# Side-chain swaps in a minibinder against a DUF3846 domain-containing protein

The binder covered a surface of the target, a DUF3846 domain-containing protein, where helices and neighboring loops presented aromatic and aliphatic side chains interspersed with charged ones. Nothing here was measured experimentally: all structures and effects on binding were predicted by computation.

Target sequence: MSRTGYSATVTAPSIRALVINSDGSYEVREVDQAPQSFREIVGGMTETVTTDHCTLWCNADHKELGLPFNSMASFLWWKLQPEMEGVDALYGPVIVTGLADEAGDSDPVSEALVGFYENMNAIRSEWVIEDQDPEAGQTP

Starting sequence of the 86-residue minibinder: NLLNQKKADLYAYIKYVKEFKDEESAKESIKRLFVMMVRSNGGNPFKIPSSISEELVDVVFDDKKDTVAIYYNGKLLVKLSLKKLQ

Predicted structure:
């Protein structure tokens, strides 16, 4: 097989992923599967937690970087793996994808998992600070 | 603010675990989460030492008022209403 000039660069296709930030914000969006894209989102080298249903990608150096506890991503993980509740947690931004295939590419996050997470997040949004301090809810 | 964010997280988790766990298991789950929040990086908004003793954390449900309270060493730290706003 010979090269006949430049060929188009082929990268793994973009996939739908659930990105959960430590402040409780999230988005469902297309993410390039290039390692640089994942590293940019988590803020460093990635590591993974694999469940029966999905892969959760997080920052491998979160302790060294002092990244904050990601409550909502940890809740999702603990729902999927209840034995980890209170034993370990996720820190910093987290990417949720499907499982890796034979080629090492991730499947997109399932619609069912996104629906579950969005329901959990909607419950979070129901919370209302009754009689709360009027200045407390703003940025510094 | 950070405290309100953590209270919202607690609210979501509490509502969730109460639906799927018996009362004692739900209390343990909430206790473990609270301890992790207090010990976590990125700031402890609850104004108590991050080196808390887990056995001094008590979680109390009041089903009549639909509230959950978290105490540390007998002193109230957090009280959340589980009622939906009308």
């Amino acid at each position: 097989m010979s090269r006949t000039g430049y060929s188009a660069t082929v990268t793994a296709p973009s996939i739908r992923a659930l990105v959960i930030n430590s402040d409780g914000s999230y988005e469902v969006r297309e993410v390039d599967q290039a390692p640089q894209s994942f590293r940019e989102i988590v803020g460093g080298m990635t590591e993974t937690v694999t469940t029966d249903h999905c892969t959760l990608w997080c920052n491998a150096d979160h302790k060294e970087l002092g990244l904050p506890f990601n409550s909502m991503a940890s809740f999702l993980w603990w729902k999927l793996q209840p034995e980890m509740e209170g034993v370990d947690a996720l820190y910093g931004p987290v990417i949720v994808t499907g499982l890796a295939d034979e080629a090492g590419d991730s499947d997109p996050v399932s619609e069912a998992l996104v629906g579950f997470y969005e329901n959990m997040n909607a419950i979070r949004s129901e919370w209302v600070i009754e009689d709360q301090d009027p200045e407390a809810g703003q940025t510094p | 603010n950070l405290l309100n964010q953590k209270k919202a997280d607690l609210y979501a988790y509490i509502k969730y675990v109460k639906e799927f766990k018996d009362e004692e298991s739900a209390k343990e789950s909430i206790k473990r989460l609270f301890v992790m929040m207090v010990r976590s990086n990125g700031g402890n908004p609850f104004k108590i030492p991050s080196s808390i003793s887990e056995e001094l954390v008590d979680v109390v449900f009041d089903d009549k008022k639909d509230t959950v309270a978290i105490y540390y060493n007998g002193k109230l730290l957090v009280k959340l209403s589980l009622k939906k706003l009308q």

In the starting model, the binder's first helix lay against target residues including F75, I123, R124 and W127, while its second helix covered target F69, W78 and the loop around G86. Each variant was made from the best design so far, called the current lead, and compared with it.

## 1. A8->E

The swap A8->E, in the binder's first helix, was predicted to be very harmful. Alanine had rested against target R124 and W127, whereas the variant could not be placed reliably on the target. Although glutamate can pair with arginine, this site probably had too little room for a larger, charged side chain. The starting design remained the current lead.

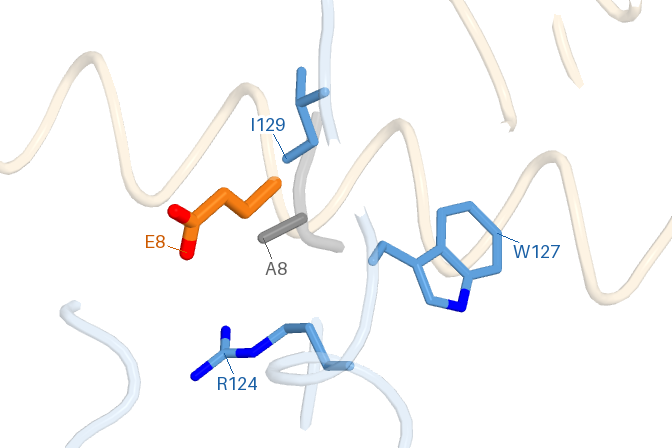
A8->E, with the old side chain in gray, the new one in orange, and target R124, W127 and I129 in blue. Only one of the repeated predictions is pictured each time, with dashes for its possible hydrogen bonds; a bond that most other predictions lack is treated as absent in the text.

## 2. N4->K and Q5->L

Together, N4->K and Q5->L near the start of the first helix were predicted to be strongly harmful, and both were discarded. Binder N4 had touched target I129, and the backbone of Q5 had formed a hydrogen bond with target R124. No dependable arrangement of the complex emerged afterward, and the effects of the two swaps could not be separated.

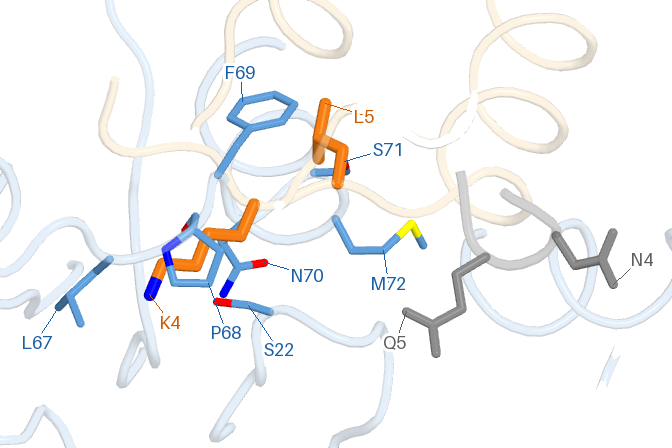
N4->K and Q5->L, laid onto the earlier design's pose, near target S22 and the stretch from L67 to M72.

## 3. F20->E

F20->E, at the end of the first helix, was predicted to be very helpful. Phenylalanine had made no lasting contact with the target, but glutamate formed a salt bridge with target K79. Binder Y16 gave up its hydrogen bond to K79 and moved from target F116 to M120 and I123, while binder S40 gained a hydrogen bond to the backbone of target F69. The benefit plausibly came from replacing an unengaged hydrophobic group with a complementary charge. This variant became the current lead.

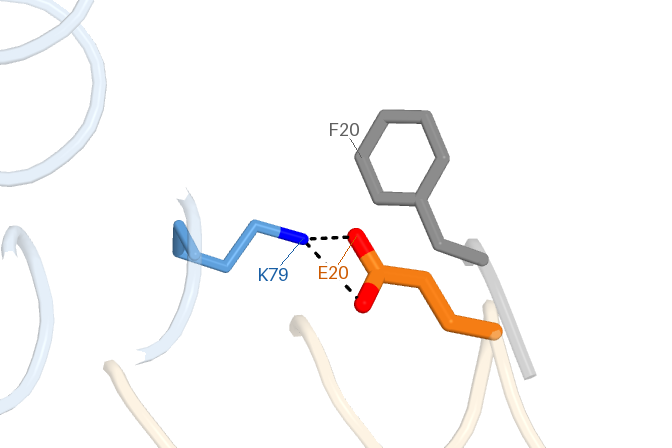
F20->E beside target K79.

## 4. E20->Q

At the same position, E20->Q was predicted to be very harmful. Glutamine lost the salt bridge to target K79 and found no stable partner, and contacts farther along the helix with target F75, E126 and W127 also lapsed. Because glutamine is close to glutamate in size but neutral, the comparison suggested that the negative charge mattered, beyond the removal of phenylalanine. E20 was kept.

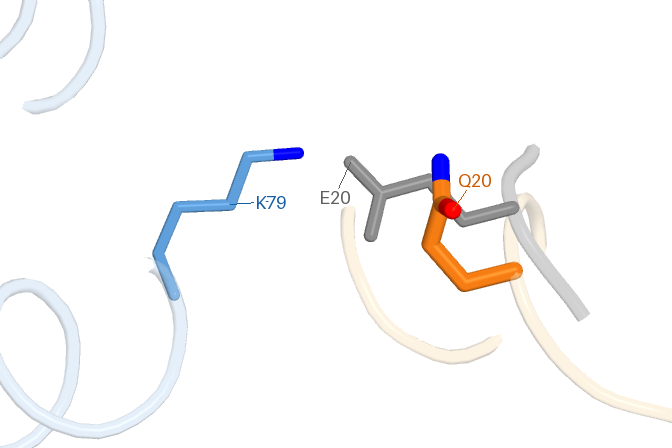
E20->Q beside target K79.

## 5. Q5->L

On its own, Q5->L was predicted to be highly harmful and was rejected. Glutamine had touched target D23 and bonded through its backbone to target R124; leucine only grazed them. The binder shifted, gaining contacts with target S22, M72 and Y91 but losing those of binder K7 with W127 and L33 with F69, along with the hydrogen bond from Y11 to E126. Leucine has the same backbone, so its nonpolar side chain may have suited this polar spot poorly and unseated the helix.

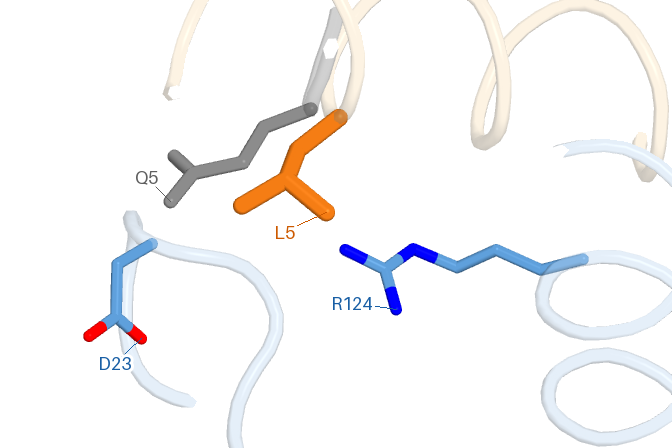
Q5->L with target D23 and R124.

## 6. M36->H

In the second helix, M36->H was predicted to be harmless, though no improvement. Methionine had contacted target F69, W78, G86 and A89, and histidine retained only the aromatic partners. The contacts with G86 and A89 therefore appeared dispensable. The current lead kept M36.

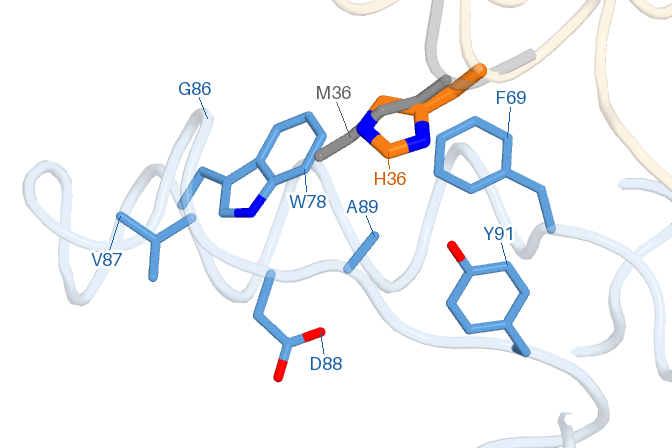
M36->H among target F69, W78, G86, A89 and their neighbors.

## 7. M36->R

The prediction for M36->R was essentially neutral, and the swap was not adopted. Arginine preserved the contacts with target F69, W78 and A89 and reached D88 in place of G86. Its long aliphatic stem and flat charged tip can both lie against aromatic rings, which may explain how it stood in for methionine.

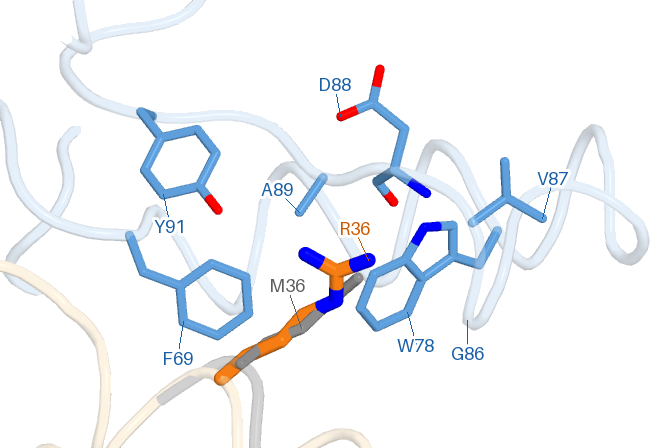
M36->R among target F69, W78, D88, A89 and their neighbors.

## 8. Y16->L and S81->D

Combining Y16->L in the first helix with S81->D in the third strand was predicted to be helpful. Tyrosine had lain against target M120 and I123, while leucine kept only I123. Binder position 81 stayed peripheral, brushing target E130 instead of D131. The hydrogen bond to the backbone of target F69 passed from binder S40 to the backbone of N41, and binder L85 left target V128. These contacts did not clearly explain the gain, and neither swap could be credited alone. Both entered the current lead.

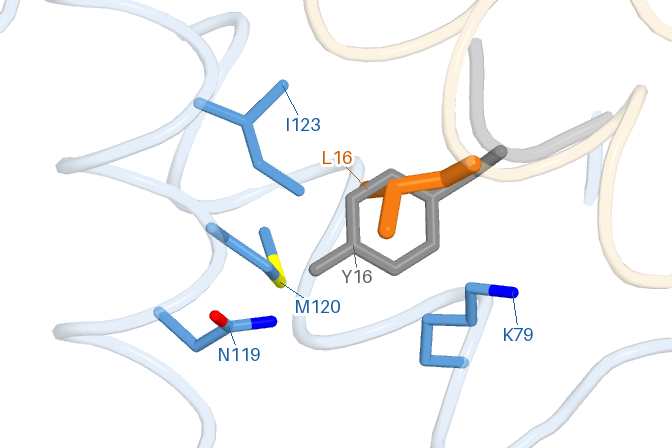
Y16->L with target K79, N119, M120 and I123.

## 9. S40->G

S40->G, in the loop after the second helix, was predicted to be harmful. Serine had touched target F69 and formed a hydrogen bond with target Y91, and glycine did neither. Elsewhere, binder R32 gained contact with target G86, while binder K6 lost a hydrogen bond to target S71. Removing the side chain may have both detached the loop and made it more flexible. S40 was retained.

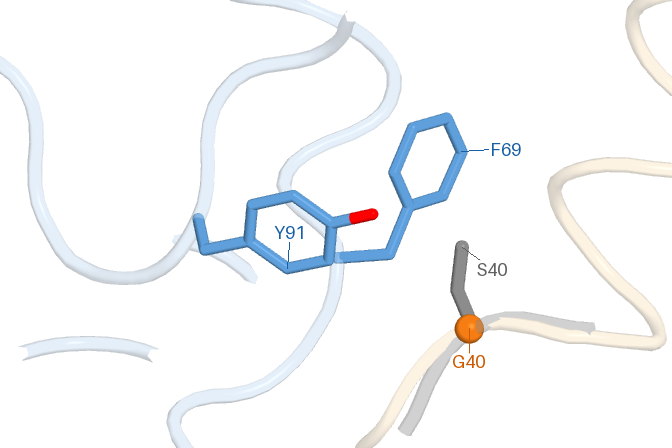
S40->G with target F69 and Y91.

## 10. Y11->H and V78->I

A strongly harmful effect was predicted for Y11->H in the first helix together with V78->I in the third strand. Tyrosine had spanned target I123, E126 and W127, with a hydrogen bond to E126, whereas the shorter histidine reached only W127. Binder A12 gained contact with target I123, and position 78 had no persistent target partner before or after. The losses pointed toward position 11, although this pair alone could not establish that. Neither swap was kept.

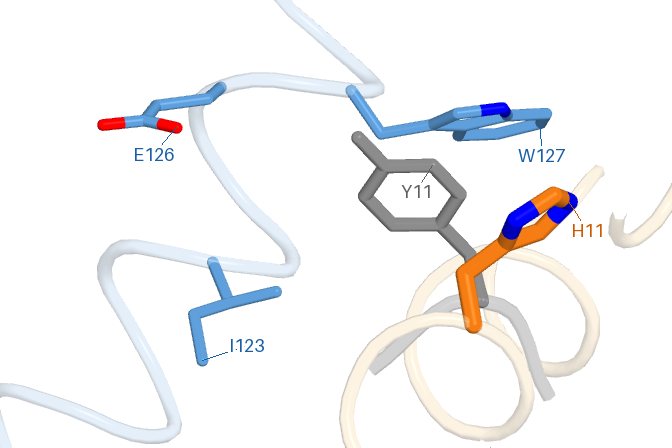
Y11->H with target I123, E126 and W127.

## 11. V78->I

Tested alone, V78->I was predicted to be harmless. Neither valine nor isoleucine engaged the target consistently. New contacts elsewhere, from binder A12 to target I123 and from binder N41 to the backbone of target L67, brought no clear benefit, and the current lead was unchanged. This result made Y11->H the likely source of the damage in the previous variant.

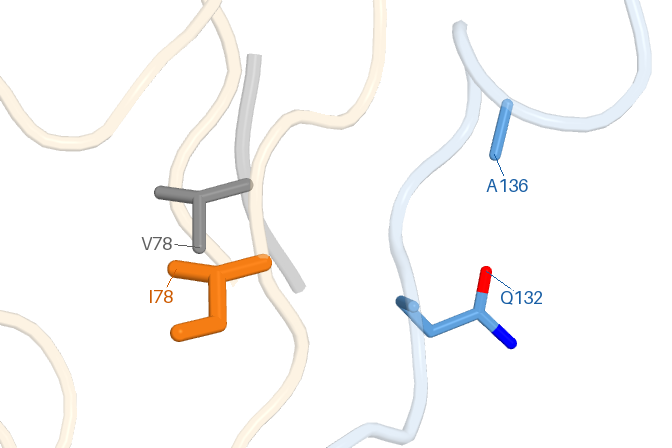
V78->I with target Q132 and A136.

## 12. Y13->E and L85->N

The pairing of Y13->E in the first helix with L85->N near the C-terminus was predicted to be very harmful and was dropped. Tyrosine had lain against target F75, W78 and E85 and formed a hydrogen bond with E85, while binder L85 had no regular partner. The variant had no trustworthy placement on the target. Losing an aromatic ring and putting a negative charge beside target E85 offered a likely explanation, but Y13->E was not tested alone.

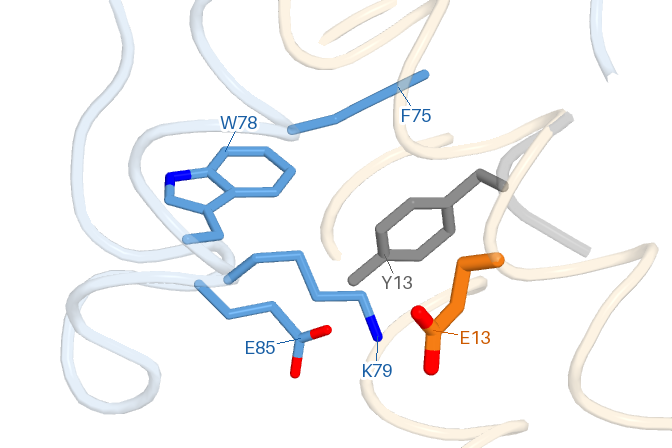
Y13->E, laid onto the earlier design's pose, with target F75, W78, K79 and E85.

## 13. A12->L

Midway along the first helix, A12->L was predicted to be helpful. Alanine had touched only target R124, whereas leucine also reached M72, F75, M120 and I123. The larger side chain apparently filled a hydrophobic hollow between target helices. That seemed to outweigh the loss of binder L16's contact with target I123 and of the hydrogen bonds from binder K6 and S29 to target S71 and E85, respectively. The variant became the current lead.

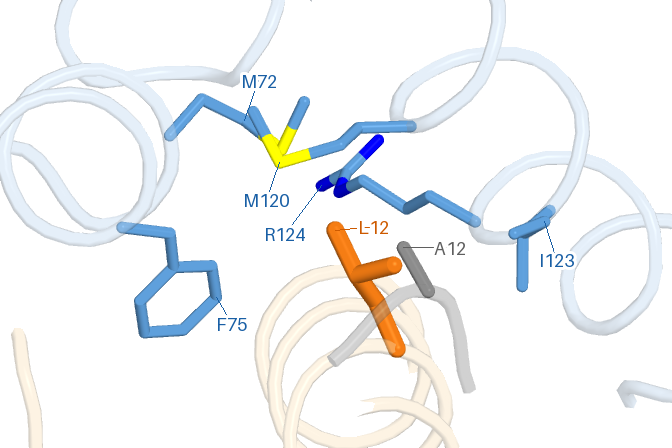
A12->L with target M72, F75, M120, I123 and R124.

## 14. M36->H and S40->G

Made together, M36->H and S40->G were predicted to be harmful. Histidine kept target F69 but exchanged W78 and A89 for Y91, with which it formed a hydrogen bond. Glycine lost what had become only a glancing contact between serine and F69. New hydrogen bonds from binder N4, S29 and N41 did not rescue the variant, which was set aside. The earlier single swaps cast suspicion on glycine, perhaps acting through loop flexibility, since so little direct contact was lost there.

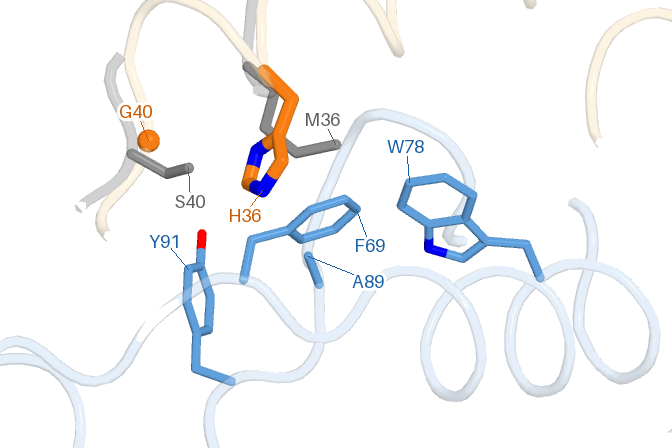
M36->H and S40->G with target F69, W78, A89 and Y91.

## 15. Y13->A

Shortening a first-helix side chain with Y13->A was predicted to be harmful. Alanine still touched target F75 but lost W78 and the hydrogen bond to E85. Binder L16 and M36 picked up contacts, while binder L33 lost target F69 and K84 lost target E126. Tyrosine probably suited this site because its ring met aromatic neighbors while its hydroxyl reached an acidic one. Y13 stayed in the current lead.

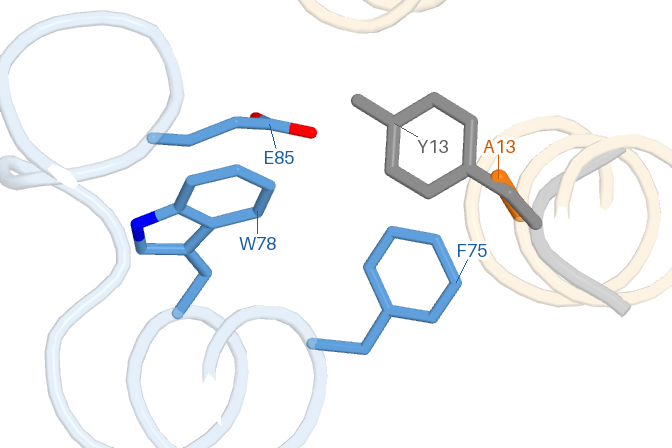
Y13->A with target F75, W78 and E85.

## 16. M36->H

Applied alone to the current lead, M36->H was predicted to be harmless, with no gain to carry forward. As in variant 14, histidine kept target F69, released W78 and A89, and formed a hydrogen bond with Y91. The same exchange carried no evident cost with serine at binder position 40, strengthening the inference that S40->G had harmed the double variant.

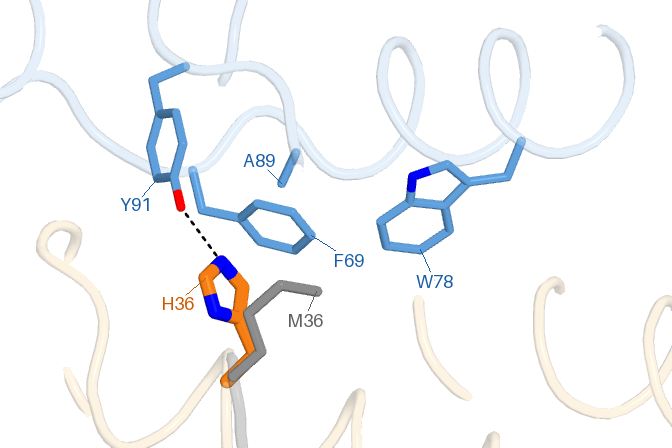
M36->H with target F69, W78, A89 and Y91.

## 17. K15->L

K15->L, in the first helix, was predicted to be about neutral. Lysine had rested against target I123, which leucine scarcely reached, and binder Y11 and K84 lost their contacts with target E126, including the Y11 hydrogen bond. The contacts did not explain why this cost so little, but the result suggested that Y11 offered more than that bond. K15 was retained.

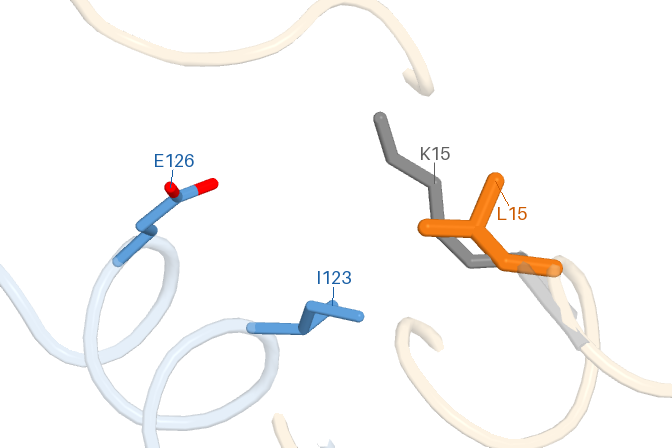
K15->L with target I123 and E126.

## The resulting design

Variant 13 was the best design overall, carrying A12->L, Y16->L, F20->E and S81->D. It was predicted to be a large improvement on the start, and its interface was modelled with confidence.

Final sequence: NLLNQKKADLYLYIKLVKEEKDEESAKESIKRLFVMMVRSNGGNPFKIPSSISEELVDVVFDDKKDTVAIYYNGKLLVKLDLKKLQ

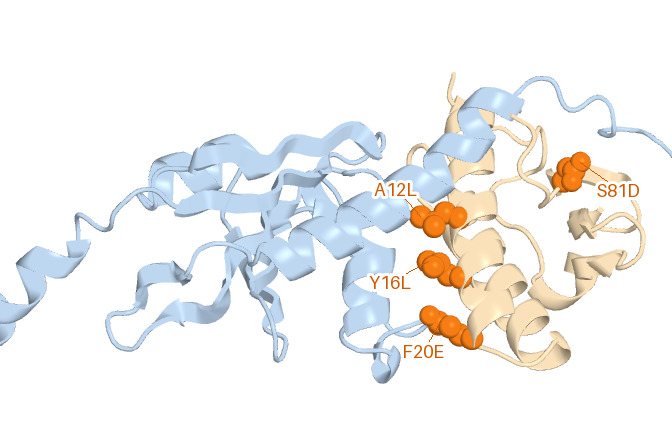
The whole final complex, with the target in pale blue, the binder in pale orange, and side chains that differ from the start as orange spheres.

## What the predictions favored for this target

The binder's first helix carried most of the modelled interface. The predictions favored leucine over alanine at position 12, facing target M72, F75, M120 and I123, and a negative charge at position 20, opposite target K79. They also favored tyrosine at position 11, across target I123, E126 and W127, and at position 13, beside target F75, W78 and E85. L16 and D81 were supported only as a pair. Salt bridges from binder D9 to target R124 and from binder K21 to target E85 appeared in both the starting and final models but were not probed.

On the second helix, binder L33 and M36 covered the aromatic patch around target F69, and position 36 accepted methionine, histidine or arginine about equally. Leucine at binder position 15 and isoleucine at 78 were also tolerated.

The predictions argued against glutamate in place of the small A8, leucine in place of the polar Q5, an uncharged residue at position 20, glycine at position 40, and removal of the ring at position 13. Shortening Y11 to histidine was probably unfavorable as well.